The binder covers a patch of a bacterial VOC family protein where two helical stretches meet neighboring loops, a surface mixing charged and nonpolar side chains. The binder is a nanobody, and both chains are numbered sequentially, without an antibody numbering scheme. All structures and binding effects here are computed predictions, and none is an experimental result.

Target sequence: MAQFRFCYFTPLYDETVAFYRDGMGFPLIESWDRHADDRGSLFQAASGIIEVIVRPQGPSSHLWDDRPPQGACMVIEVADVDDTHRRCVARKLPVTQPLTNQSWGHRSFCVREPNGLTLYLFSELSRPLA

Starting nanobody: QVKLQQSGGGLVQPGGSLRLSCAASESISRFFTVGWYRQAPGNQRELVATIFSSGVTNYADSVKGRFTISRDNAKNTVYLQMNNLEPGDTAVYYCNLFRFKGPDEADDYWGQGTQVTVSS

Each mutant is made from, and compared with, the best design so far, called the reference. Mutated positions always belong to the binder.

What happens with F to L at position 32 and F to Y at position 52? F32, in CDR1, rests against target A18, F19 and L93, and F52, in CDR2, against target P94, E113 and P114. The pair is predicted to destabilize the complex. L32 touches target E15 instead, while Y52 keeps the old contacts and hydrogen-bonds to the backbone of target R112. Lost nonpolar packing at 32 may outweigh the new bond.

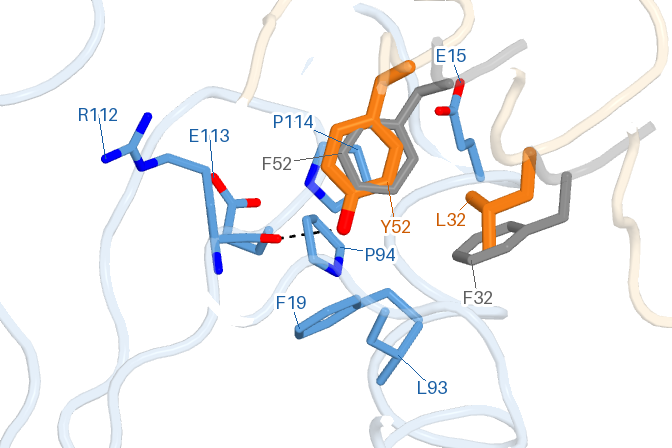
Mutations F to Y at 52 and F to L at 32, old side chains gray and new ones orange, with target residues including E15, F19 and R112 in blue. These views use one predicted model apiece and draw its polar contacts as dashes; the text follows the consensus of the predictions, so the two can differ.

What if F to L at position 32 comes with D to F at position 108? Besides the nonpolar contacts of F32, this involves a CDR3 salt bridge from D108 to target K92. Strong destabilization is predicted, and the binder cannot be placed reliably. Phenylalanine cannot form that salt bridge, which may compound the change at 32.

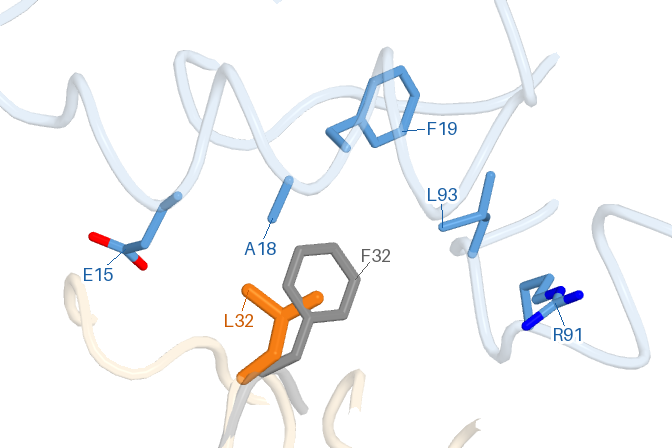
F to L at 32, overlaid on the reference pose, with target A18, F19 and L93.

How does the complex respond to F to V at positions 32 and 52, plus V to I at position 56? The two rings lie on the target's helix and loops, while V56 in CDR2 only grazes target P114. This mutant is predicted to destabilize it greatly. No trustworthy pose emerges, but valines are plausibly too short to replace the rings.

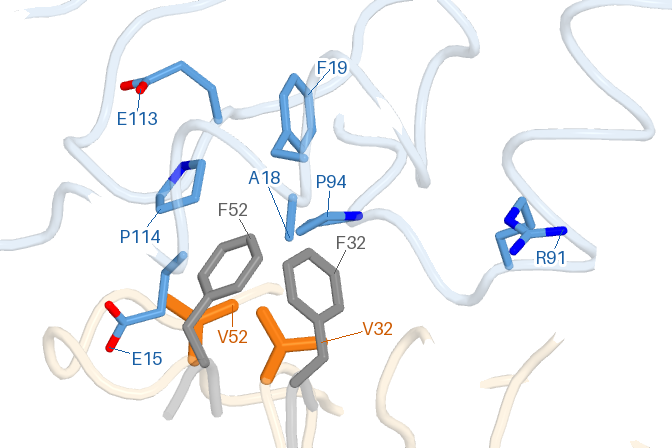
F to V at 52 and 32, with target A18, F19, P94 and P114.

What follows from F to P at positions 52 and 100, with F to Y at position 98? F52 sits by target P94; in CDR3, F98 contacts target R91 and K92, and F100 contacts target D22, G23 and R91. The predicted complex is much less stable, and its geometry is uncertain. The prolines remove aromatic surface and may distort both loops.

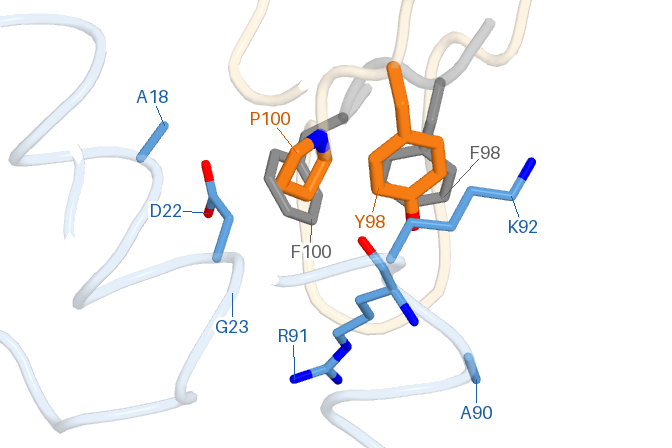
F to P at 100 and F to Y at 98, with target D22, G23, R91 and K92.

What about F to L at position 32, T to L at position 50 and F to A at position 98? F32 lies by target F19, T50 in CDR2 brushes target P94, and F98 leans on target R91 and K92. Together they are predicted to destabilize the complex severely. Without a dependable pose, loss of the two rings is only a likely explanation.

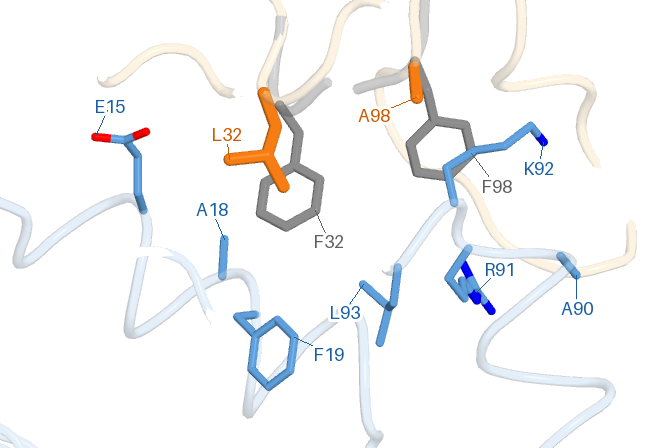
F to L at 32 and F to A at 98, overlaid on the reference pose, with target F19, R91 and K92.

What is the effect of F to Q at position 32, S to K at position 53 and D to P at position 108? F32 covers nonpolar target residues, S53 in CDR2 hydrogen-bonds to target E15, and D108 pairs with target K92. A large loss of stability is predicted, with no reliable binding arrangement. Lysine could in principle pair with target E15, but disturbing these separate contacts together probably costs too much.

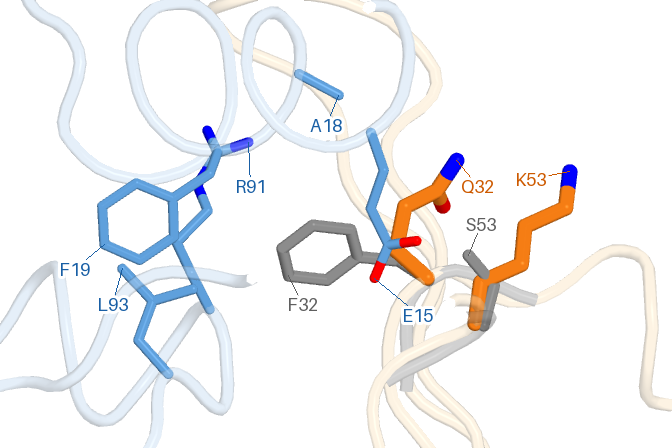
F to Q at 32 and S to K at 53, with target E15, A18 and F19.

How do F to Y at position 98 and D to T at position 104 fare? F98 touches target R91 and K92, and D104 in CDR3 forms a salt bridge with that arginine. They are predicted to destabilize the complex. Y98 retains both partners, whereas T104 has no lasting contact. The missing salt bridge is the likelier cause, though the added hydroxyl could contribute.

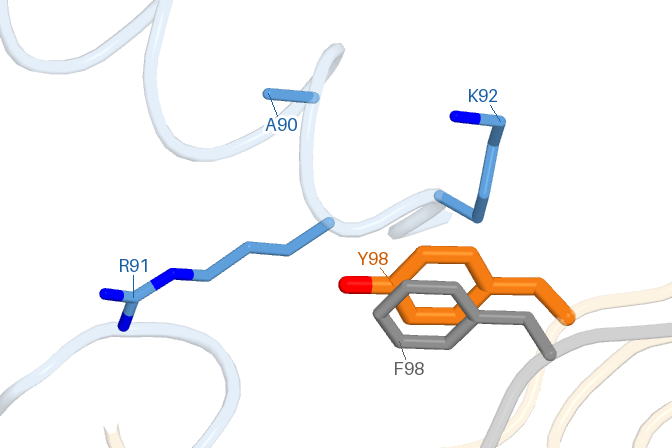
F to Y at 98, with target A90, R91 and K92.

What comes of N to D at position 58 and F to L at position 100? N58 in CDR2 touches target P94, and F100 spans target D22, G23 and R91. The prediction is a less stable complex. The binder shifts, with D58 forming a salt bridge to target R112 and L100 meeting target L93, while F98 loses target R91. The new charge pair apparently cannot repay the lost aromatic packing.

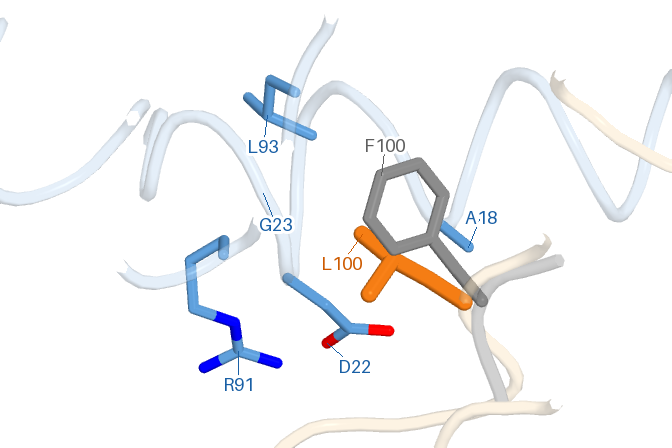
F to L at 100, with the reference binder overlaid on the new pose and target D22, G23, R91 and L93 drawn.

What do R to T at position 99 and P to S at position 103 do? In CDR3, R99 has no persistent target contact, and P103 makes a backbone hydrogen bond with target R91. The pair is predicted to stabilize the complex, and this mutant becomes the reference. T99 also lacks a steady partner, S103 only skims target R91, and binder K64 approaches the like-charged target R112. These contacts do not explain the gain.

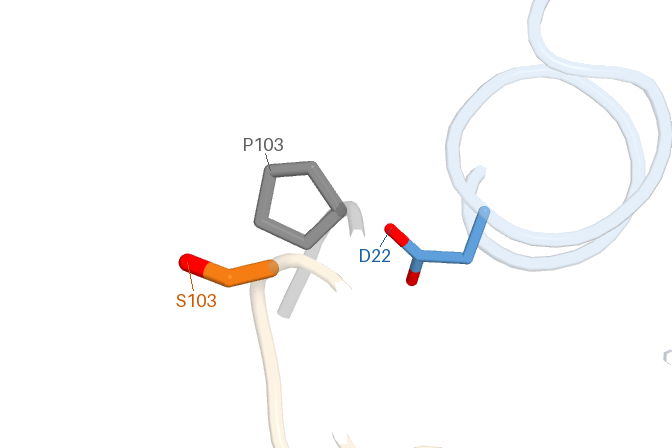
P to S at 103, with target D22.

What happens with F to H at position 52, K to I at position 101 and S to P at position 103? F52 now touches target E15, P94, R112, E113 and P114; K101 in CDR3 has no steady partner, and S103 lightly meets target R91. The mutations are predicted to destabilize the complex sharply. The pose is unresolved, so contacts offer no explanation, though a change in CDR3 shape is possible.

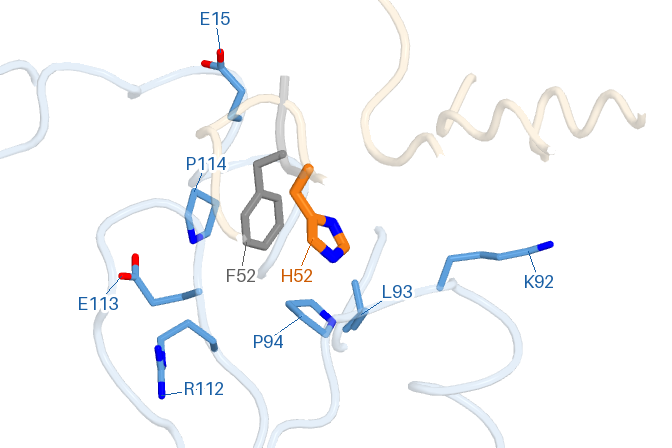
F to H at 52, with target E15, P94, R112 and P114.

How does the complex take V to I at position 56 and N to L at position 58? V56 grazes target P114, and N58 lies against target P94 and R112. Its predicted stability falls steeply. I56 brushes target L12 and P114, L58 keeps the same partners, and F32 trades target L93 for P114. CDR3 even gains backbone hydrogen bonds, so the contacts leave the size of the loss unexplained.

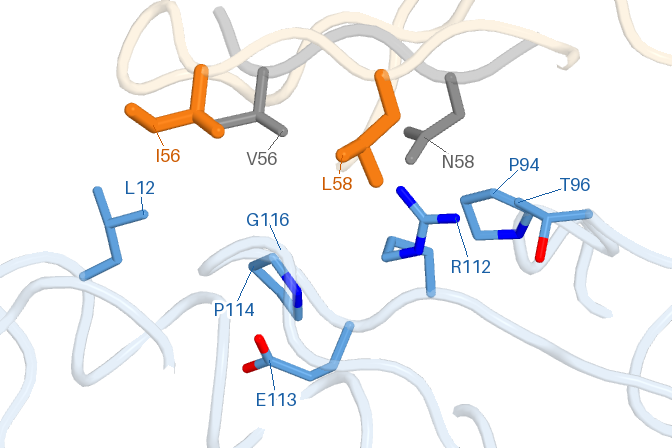
N to L at 58 and V to I at 56, with target L12, P94, R112 and P114.

What results from F to H at position 52 with G to N at position 102? F52 has its broad contact around target P94, while G102 in CDR3 makes no lasting contact. Predicted stability is essentially unchanged, and the reference stays. H52 touches only target P94, but N102 makes a backbone hydrogen bond with target R91, and binder T33 bonds to the backbone of target K92. New polar contacts seem to offset lost packing, and histidine at 52 can evidently be tolerated.

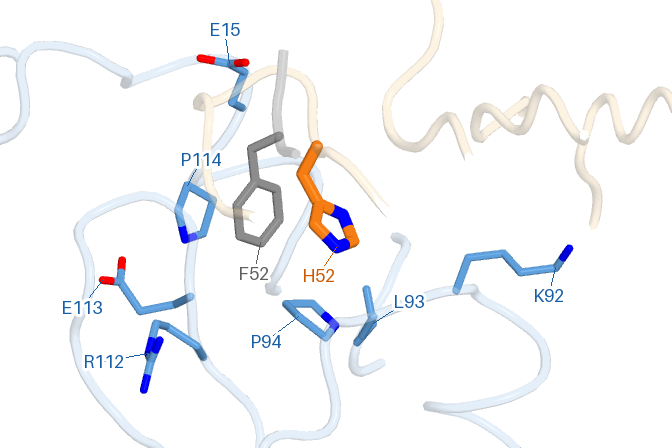
F to H at 52, with target K92, P94 and P114.

What if F to H at position 52, N to L at position 58 and G to N at position 102 come together? F52 and N58 share target P94 and R112, and G102 has no steady partner. This combination is predicted to stabilize the complex, and all three mutations enter the reference. H52 and T33 hydrogen-bond to the backbone of target K92, L58 lies on target P94 and V95, and N102 makes a backbone bond with target R91. Only L58 separates this mutant from the previous one, so leucine helps here, probably by covering nonpolar loop residues. Its poor showing alongside I56 and F52 suggests that the benefit depends on its neighbors.

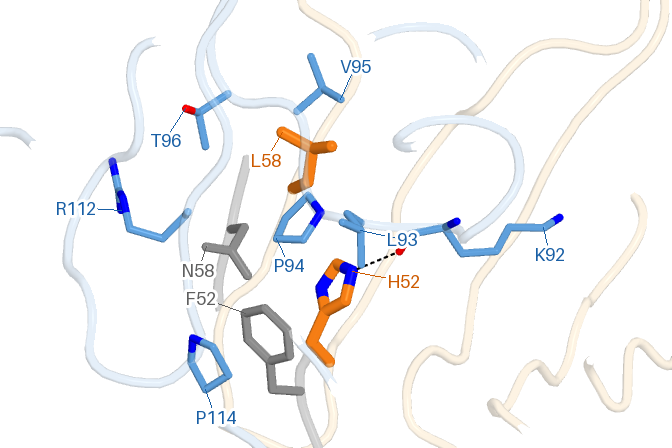
F to H at 52 and N to L at 58, with target K92, P94 and V95.

What is the effect of T to M at position 33, N to L at position 102 and S to G at position 103? T33 in CDR1 bonds to the backbone of target K92, while backbone hydrogen bonds link N102 to target R91 and S103 to target D22 and R87. The complex is predicted to be heavily destabilized. M33 touches target K92 without the bond, L102 has no lasting contact, and G103 grazes target R91, whose bond with binder E105 passes to D104. A thinner hydrogen-bond network is the likely cause.

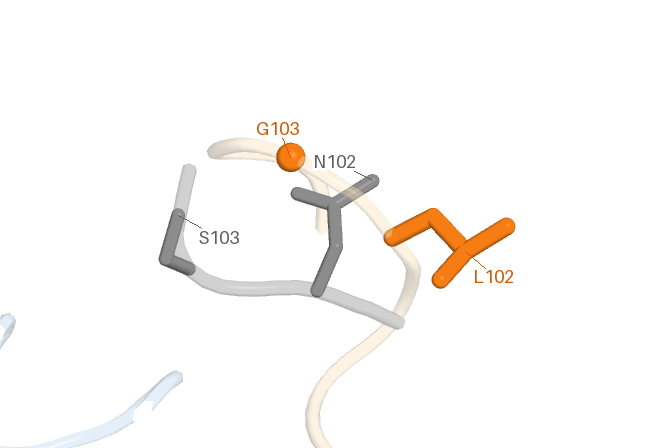
S to G at 103 and N to L at 102, with the reference binder overlaid on the new pose and no target residue near enough to draw.

How do T to Y at position 33, L to P at position 58 and F to G at position 98 fare? T33 bonds to target K92, L58 covers target P94 and V95, and F98 rests on target R91 and K92. They are predicted to destabilize the complex greatly, and no credible pose is found. Tyrosine may crowd the threonine's site, while proline and glycine may cost packing and alter the backbone.

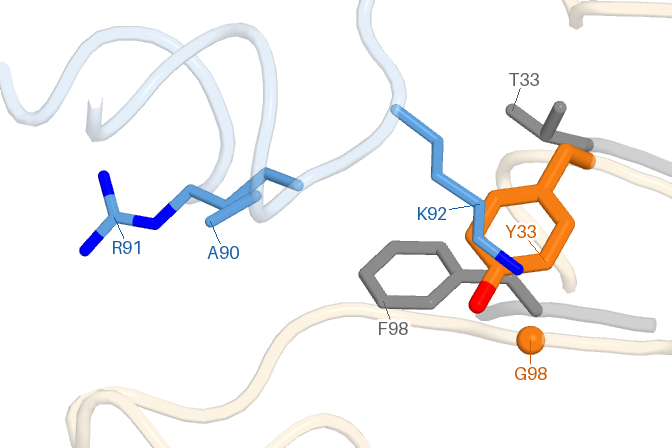
T to Y at 33 and F to G at 98, with target A90, R91 and K92.

The best design carries H52, L58, T99, N102 and S103. It has a confidently modelled interface and is predicted to form a far more stable complex than the starting nanobody.

Its sequence: QVKLQQSGGGLVQPGGSLRLSCAASESISRFFTVGWYRQAPGNQRELVATIHSSGVTLYADSVKGRFTISRDNAKNTVYLQMNNLEPGDTAVYYCNLFTFKNSDEADDYWGQGTQVTVSS

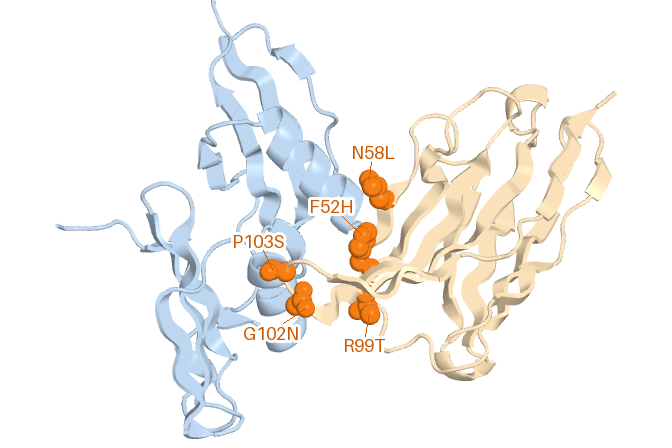
The whole final complex, with the target pale blue, the binder pale orange and side chains that differ from the start as orange spheres.

Against this target, the predictions favor aromatic packing combined with hydrogen bonds involving the backbone. The rings belong at binder positions 32, against target F19; 98, along target R91 and K92; and 100, across target A18, D22, G23 and R91. A small polar threonine at 33 and a histidine at 52 suit the backbone of target K92. With H52 and N102 present, leucine at 58 suits target P94 and V95, beside a retained V56. In CDR3, polar N102, S103 and E105 supply backbone hydrogen bonds with target D22, R87 and R91.

The predictions disfavor mutants that remove the rings at 32, 98 or 100, enlarge position 33, put proline at 52, 58, 100 or 108, or give up the acidic residues at 104 and 108. Each of these mutations comes in company with others, so the warnings apply most firmly to the combinations.